User: A glycine on a beta strand, flanked by helices, marks this site on a cytoplasmic protein from Listeria. A 65-residue minibinder is modelled with one of its own strands alongside it.

Target: MEALYQEIANQVNNVIPEDWSRLLLYSEMDQYRGATFFYYYPVEGKDPIYSLDIEDMEHIDMDEVQNGLSNLNGLLRDLWFLFIDNKQEPWKSLNLSLDSEGKFNIQYSYDDLEKDGYDYIERAKIWKYEKLGILANIKDVSDCKLIEKYKKDASKKK

Starting binder: MKILEKKIKKTDDKTYKLFKLKLDDGSEIYLLYIFDKKKGIYLSYIAPDPDFPEIKEVYKIIYEN

In silico complex, binder last:
Amino acid sequence: MEALYQEIANQVNNVIPEDWSRLLLYSEMDQYRGATFFYYYPVEGKDPIYSLDIEDMEHIDMDEVQNGLSNLNGLLRDLWFLFIDNKQEPWKSLNLSLDSEGKFNIQYSYDDLEKDGYDYIERAKIWKYEKLGILANIKDVSDCKLIEKYKKDASKKK
Amino acid sequence: MKILEKKIKKTDDKTYKLFKLKLDDGSEIYLLYIFDKKKGIYLSYIAPDPDFPEIKEVYKIIYEN
Repeated sequence: MEALYQEIANQVNNVIPEDWSRLLLYSEMDQYRGATFFYYYPVEGKDPIYSLDIEDMEHIDMDEVQNGLSNLNGLLRDLWFLFIDNKQEPWKSLNLSLDSEGKFNIQYSYDDLEKDGYDYIERAKIWKYEKLGILANIKDVSDCKLIEKYKKDASKKK
Repeated sequence: MKILEKKIKKTDDKTYKLFKLKLDDGSEIYLLYIFDKKKGIYLSYIAPDPDFPEIKEVYKIIYEN
């Protein structure tokens, strides 16, 4: 397991084209389907950068970034299978944080992803709000309503 | 593990990367990565055969041109 954590950390670092201070990664997986993304904070700059937006940066080879993100997702799939190989219930989602000093944290969730009625896009927007403190597009009425609904639902839970 | 097939298809708003792999035990699997720029997401699929819905759809997209 530690070797796989190191491979994941190395792959995220290899995809990022600049010096960074912190990153947050999210992954969801079931037997057939998966999604993995991260945000990183550049040392120079104010806003975190979305992993899929890296390919749009100046002088970046889009195919290399996409191959790197594919490899990263493959490592998360390997981590998912590791639970199966160890005869444990596989995680349904995870949150991973890493900073430039090497401080690494991973948290697994086994909750049914659909239990609250949010789809993947909605879950990703909620994640962005929760982890980054960034509201969804403030001009988008549907994003604002989503976050307001989420806040209301979260205040009702113990 | 051997790559038996690799197909890359780019449309206006998506990139599809499809791999057919032969595993060490002789079995075959399909890996599909979809980069959807319009929605700002990327997704992965792993399946044992090409009749899996997302794999089947991508084969249609690859061969329509």

How are the effects of swaps judged?

Expert: Nothing is measured in a lab: the structures are computed, and each effect reflects how a prediction model rates the interface. Every mutant is compared with the parent sequence, the best binder so far.

User: What does I41E + Y42K + F52S do?

Expert: It is predicted to bind much more weakly, with no reliable pose. On the binder's fourth strand, I41 rests against target Y120 and I121, and Y42 against T36, F37 and L69. Binder loop residue F52 covers target Y32 and R33. Charged or small polar replacements probably suit these packing roles poorly.

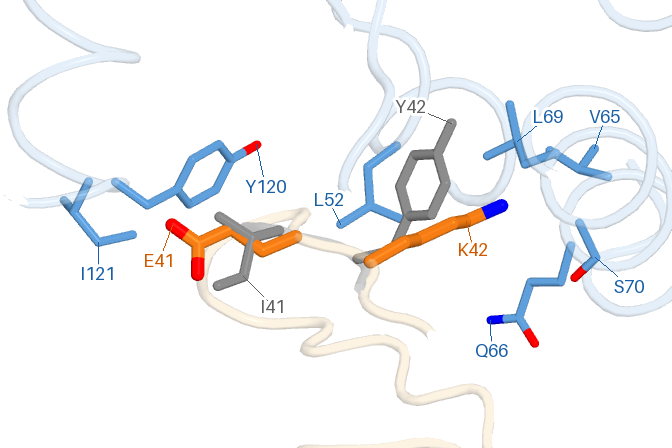
Y42K + I41E overlaid on the parent pose near target L69, Y120 and I121, with old side chains gray, new ones orange and target residues blue. Throughout, dashed lines are the polar contacts of just the one model drawn; only those that persist from model to model count as bonds in the text.

User: And K10Q + T15S, on the first and second strands?

Expert: Predicted binding is far weaker, and the model cannot place the binder confidently. K10 forms a salt bridge with target D63, while T15 only grazes target Q66, so the lost charge is the likelier cause.

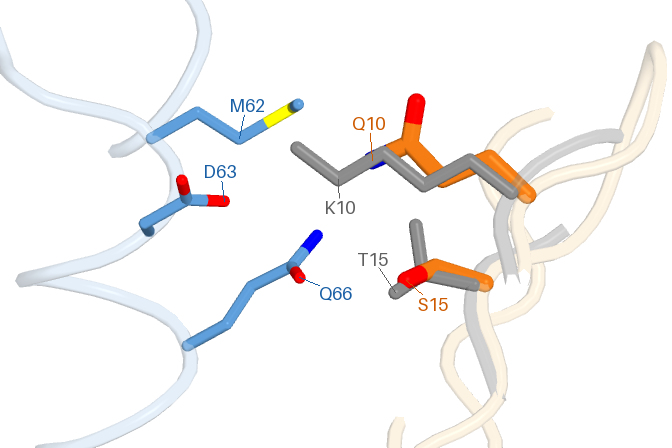
K10Q + T15S overlaid on the parent pose near target M62, D63 and Q66.

User: What about K10H + Y45D?

Expert: This mutant is predicted to bind more weakly. H10 gives up the bridge to target D63. On the fourth strand, Y45 lies against target R33, whereas D45 pairs its charge with target R77 and its backbone with Y32. Those gains apparently cannot offset the losses, which include packing on target L69, Y120 and I121.

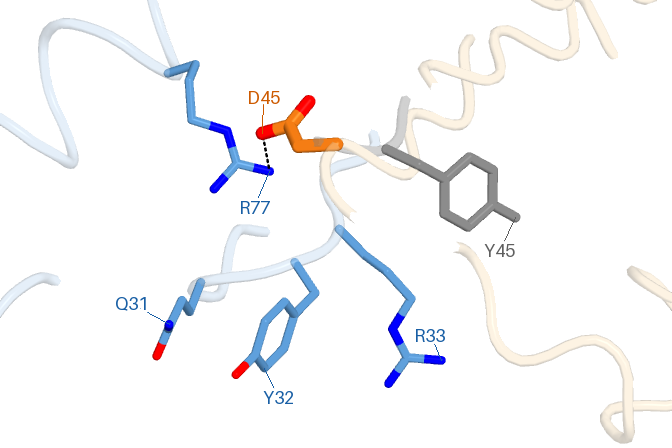
Y45D beside target Y32, R33 and R77.

User: How does K10F + K37R + I46S fare?

Expert: It is expected to bind far more weakly, and its pose is uncertain. F10 cannot form a salt bridge, and serine is probably too small to replace I46, which packs against target Y32 and F81 from the fourth strand. R37 keeps the charge that loop residue K37 offers target E55 and D56.

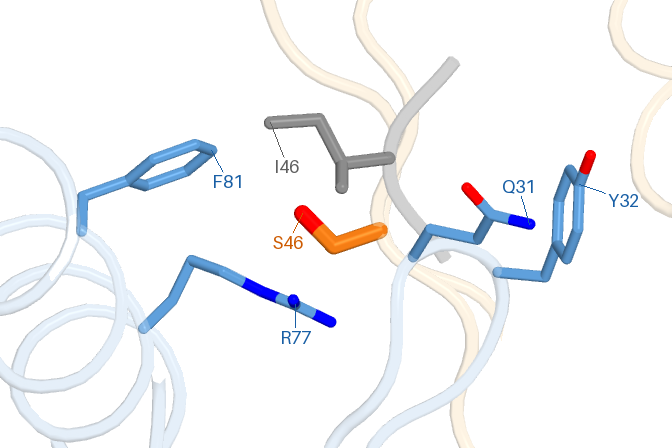
I46S near target Y32, R77 and F81.

User: What happens with S44W alone?

Expert: Much weaker binding is predicted, with no dependable pose. S44, midway along the fourth strand, pairs backbones with the target's glycine, G34, and also hydrogen-bonds to that backbone and to target N73. Tryptophan probably cannot fit where the strands run so close.

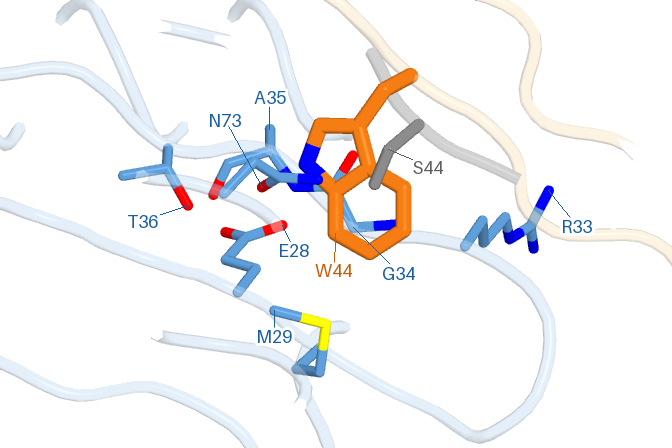
S44W near target G34, A35 and N73.

User: And S44N?

Expert: It is predicted to bind more weakly, though less drastically. N44 keeps the hydrogen bonds and presses against target G34 and N73, while binder L43 loses target Y120. Even modest extra bulk seems to nudge the strand.

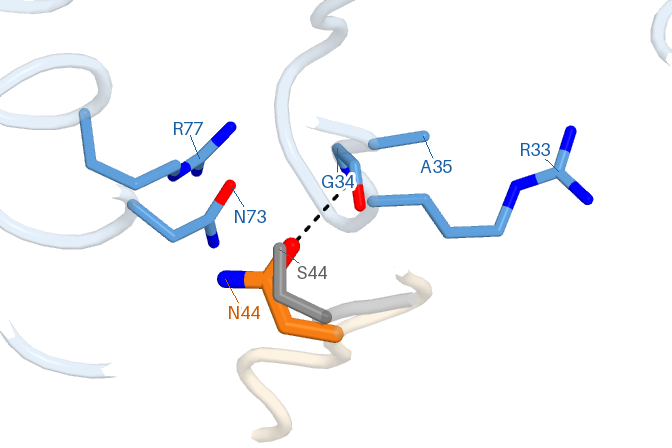
N44 of the S44N mutant beside target G34 and N73.

User: What of I41T + I46P?

Expert: The prediction is much weaker binding, without a settled pose. T41 offers target Y120 and I121 less hydrophobic surface. Proline lacks a backbone NH and fits strands poorly, so it may disrupt the pairing of I46 with target Y32.

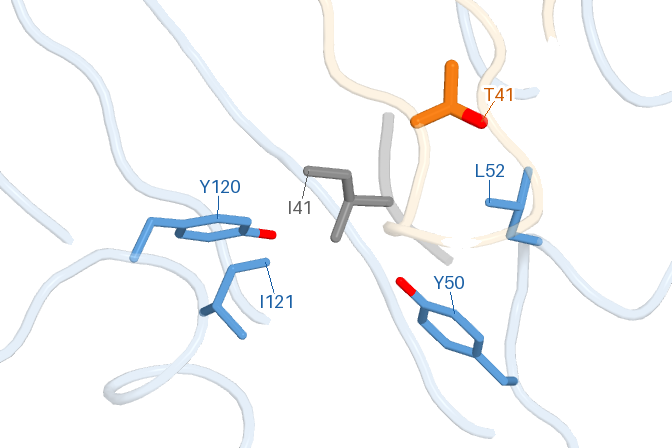
I41T overlaid on the parent pose near target Y120 and I121.

User: How about F35Y + L43S + A47D?

Expert: This one is predicted to bind far more weakly, and no trustworthy pose emerges. F35, on the third strand, packs against target Q66 and L69. On the fourth, L43 meets target Y120, and A47 has no steady partner. Every swap adds polarity, which may spoil the packing, but their effects cannot be separated.

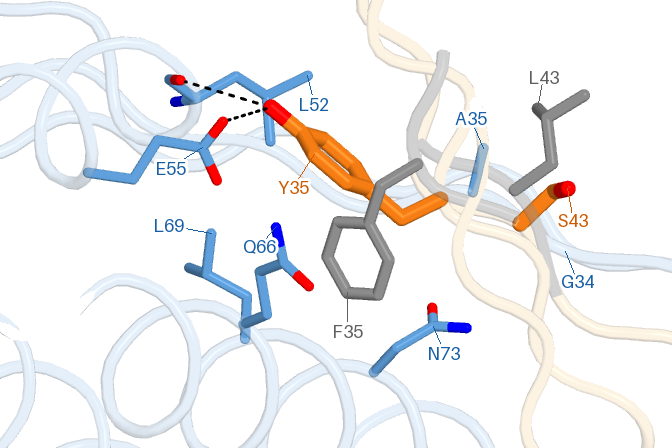
F35Y + L43S near target G34, L52, Q66 and L69.

User: What does E28L + G40Q do?

Expert: It is predicted to bind more tightly and becomes the parent sequence. Q40, at the start of the fourth strand, keeps the backbone hydrogen bond to target Y50 and adds one to D53, which glycine has no side chain to reach. Binder I46 also gains packing on target R77. Position 28, on the third strand, has no steady target contact either way, though an indirect contribution is possible.

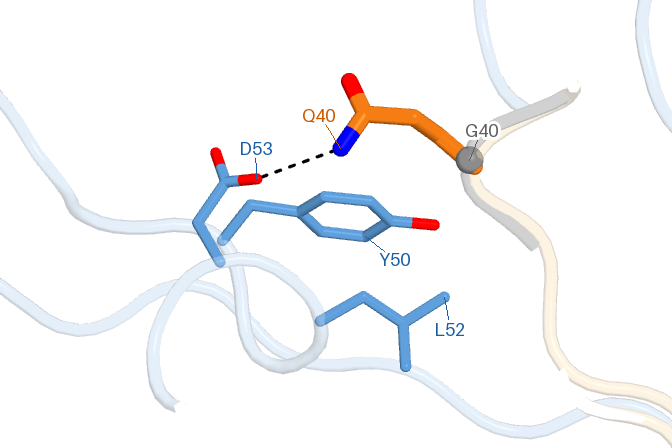
G40Q beside target Y50, L52 and D53.

User: And K37R + K39F + I46F?

Expert: Binding is predicted to weaken. R37 only brushes target E55 and no longer bridges to it or D56. F46 keeps the backbone pairing and target R77 and F81, but stops packing on Y32. In the loop, F39 settles on target I121, which K39 hardly reaches, yet that seems too little compensation.

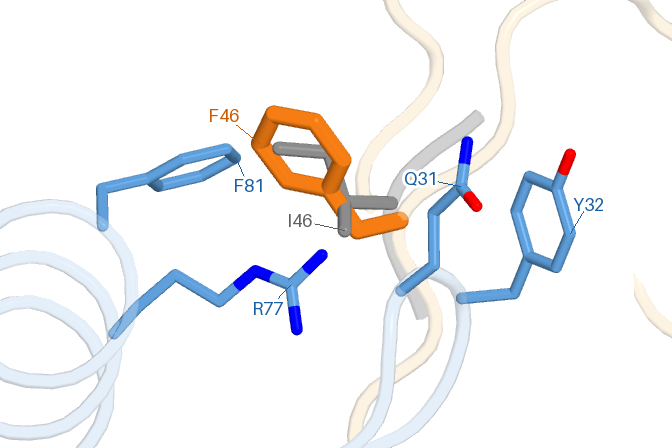
I46F near target Y32, R77 and F81.

User: What about F35D + L43R + F52M?

Expert: A large drop in binding is predicted, with no credible pose. Charges replace the hydrophobic side chains facing target L52, L69 and Y120, and burying charge is usually costly. M52 also removes the ring beside target Y32 and R33.

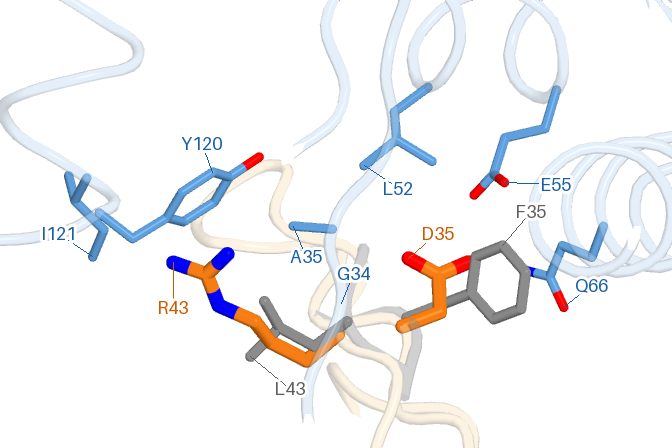
F35D + L43R overlaid on the parent pose near target L52, Q66 and Y120.

User: How does K22Q + Q40G + F52V compare?

Expert: It is predicted to bind much more weakly. G40 forfeits the hydrogen bond to target D53. V52 scarcely reaches target Y32 and leaves R33, which also loses its salt bridge with binder E54. The phenylalanine may help hold that corner together. Position 22, on the second strand, has no steady target contact.

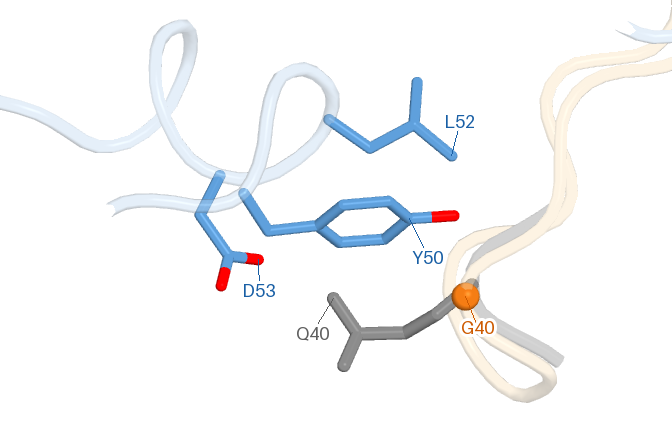
Q40G beside target Y50, L52 and D53.

User: And F35Y + L43D?

Expert: Far weaker binding is expected. Y35 keeps its packing and adds hydrogen bonds to target S70 and the Q66 backbone. D43 abandons target Y120 for a salt bridge with R33, and binder F52 and E54 both lose that arginine. Competition for it may explain why the new polar contacts do not pay off.

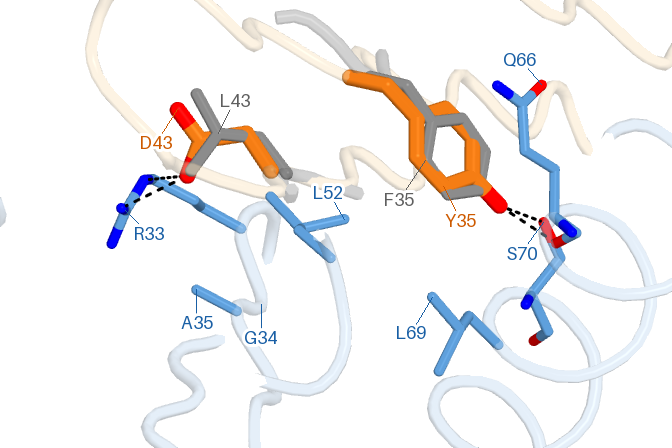
F35Y + L43D near target R33, Q66, L69 and S70.

User: What does F35T + F52W do?

Expert: The mutant is predicted to bind much more weakly, in a different pose. T35 only skims target L52, where F35 packs against L52, Q66 and L69. W52 keeps target Y32 but not R33. Threonine is probably too short to fill the patch, though either swap could move the binder.

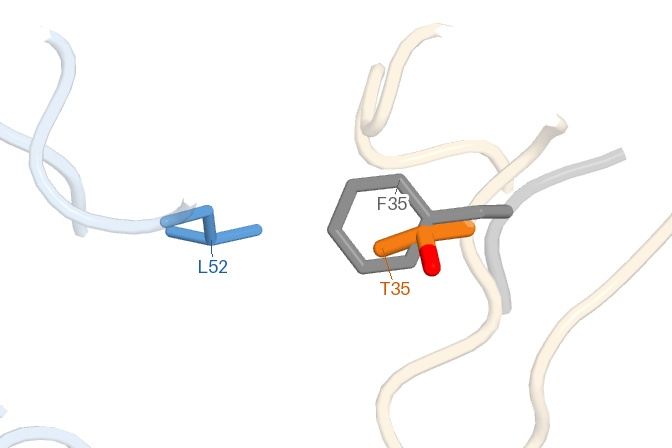
F35T near target L52, with the old binder overlaid on the new pose.

User: What about F35S + I46R + A47F?

Expert: Predicted binding falls sharply, and the placement is unreliable. Serine removes the ring from target L52 and L69, while R46 would bring a positive charge near target R77. Both could hurt. F47 adds bulk where alanine just grazes target Y32.

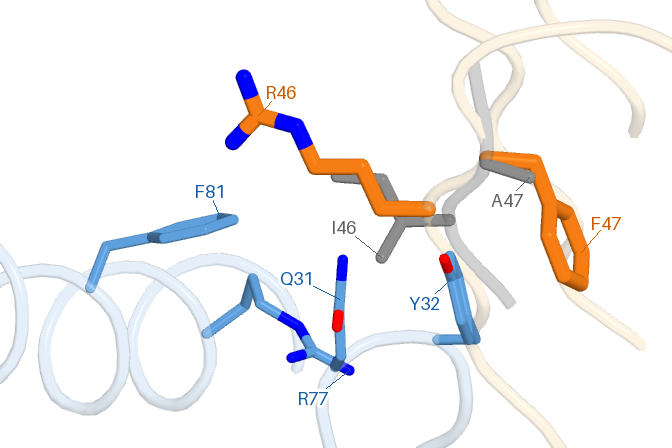
I46R + A47F overlaid on the parent pose near target Y32, R77 and F81.

User: And K10I + K37S + F52W?

Expert: It is predicted to bind far more weakly, with no convincing pose. Removing the lysines rules out their salt bridges to target D63, E55 and D56, a plausible cause. W52 may also fit poorly against target Y32 and R33.

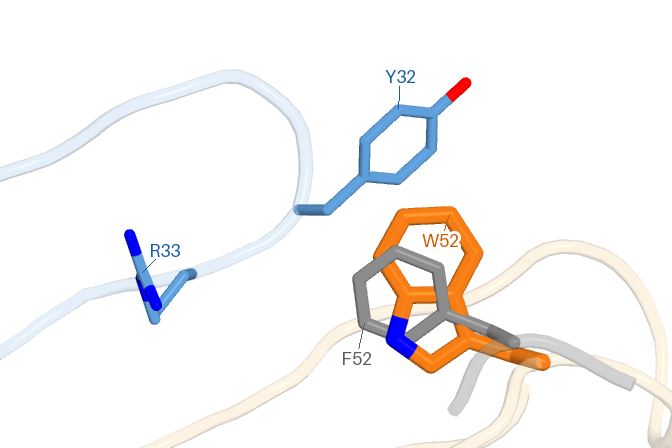
F52W near target Y32 and R33.

User: What happens with K17R, on the second strand?

Expert: It is predicted to bind more tightly, making it the new parent sequence. R17 keeps lysine's hydrogen bond to target N67 and also packs against Q66 and N67, probably helped by its broad, flat tip. Other contacts shift: binder K10 gains target M62, while binder Q40 loses D53 and F35 loses L52.

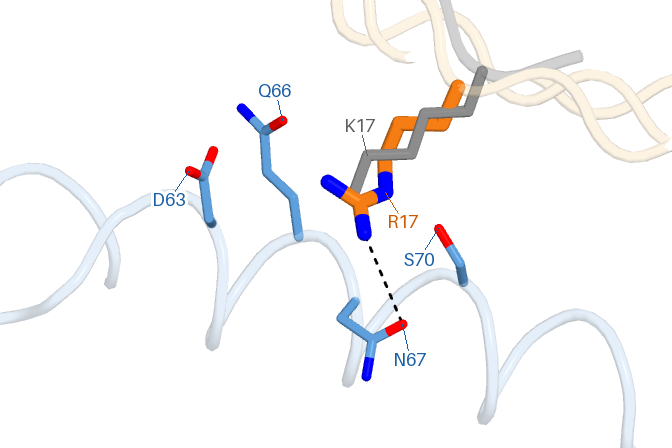
K17R near target D63, Q66, N67 and S70.

User: How does K10R + I41T + Y42L fare?

Expert: Tighter binding is predicted, and all three swaps pass into the parent sequence. R10 keeps target M62 and the D63 salt bridge, adding a hydrogen bond to Q66. T41 still packs on target Y120, which suggests proline was the main problem in I41T + I46P. L42 retains target L52 and L69 but gives up tyrosine's contacts with T36, F37 and S51. Binder F35 and Q40 regain target L52 and D53, respectively. No swap can be credited separately.

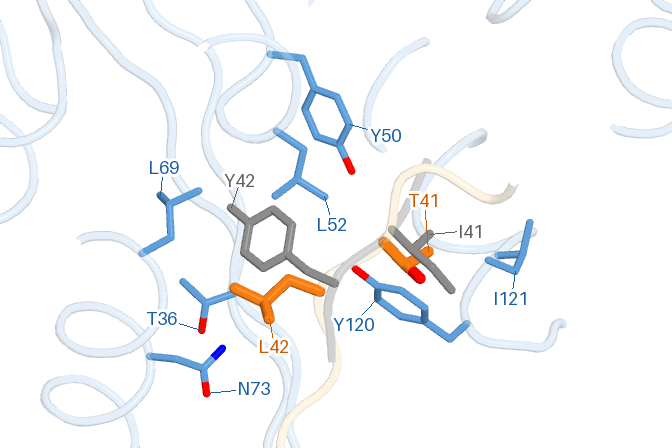
Y42L + I41T near target T36, L52, L69 and Y120.

User: And Y33F, on the third strand?

Expert: It is predicted to bind about as tightly, so the parent sequence keeps Y33. Either ring packs against target S70 and N73, suggesting the hydroxyl adds little.

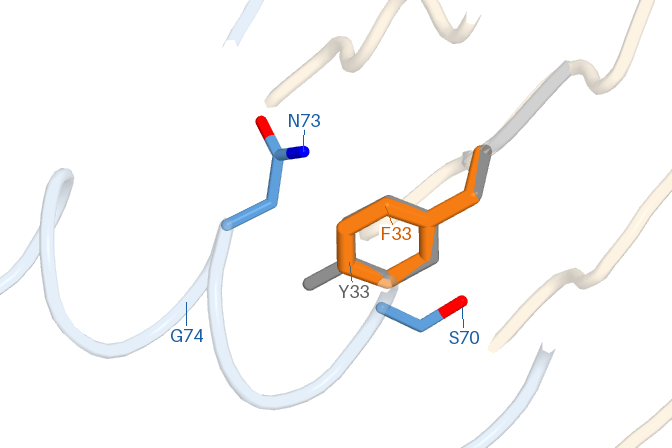
Y33F beside target S70, N73 and G74.

User: Which design comes out best overall?

Expert: The one carrying K10R + K17R + E28L + G40Q + I41T + Y42L. It is predicted to bind much more tightly than the start, with a confidently modelled interface.

Final binder: MKILEKKIKRTDDKTYRLFKLKLDDGSLIYLLYIFDKKKQTLLSYIAPDPDFPEIKEVYKIIYEN

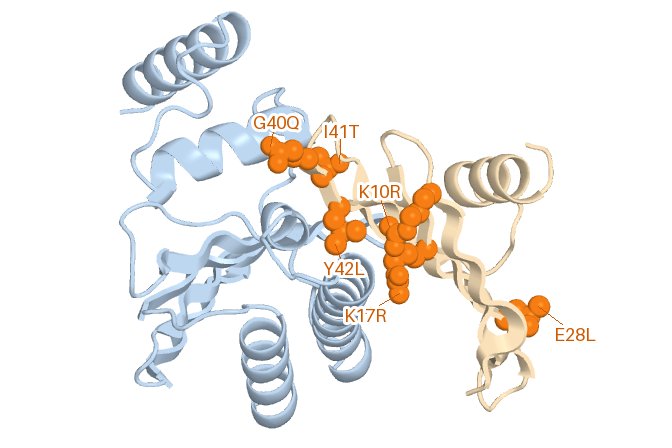
The final complex, with the target pale blue, the binder pale orange and side chains changed from the start as orange spheres.

User: What does this target want from a binder?

Expert: The predictions favor a strand paired with target G34 and Y32, with a small serine at binder position 44. Around it they favor hydrophobic packing: binder F35 and L42 on target L52 and L69, L43 on Y120, I46 on Y32, R77 and F81, and F52 on Y32 and R33. Either tyrosine or phenylalanine serves at binder position 33.

At the edges, they favor binder R10 facing target D63, R17 along target Q66 and N67, K37 facing target E55 and D56, and Q40 reaching target D53.

They disfavor extra bulk at binder position 44, proline in the pairing strand, removing the positive charges at 10 and 37, and trading hydrophobic packing for charged or very small side chains, even when new polar contacts form. Only the swaps at 17, 33 and 44 appear alone, so the other preferences are inferred from combinations.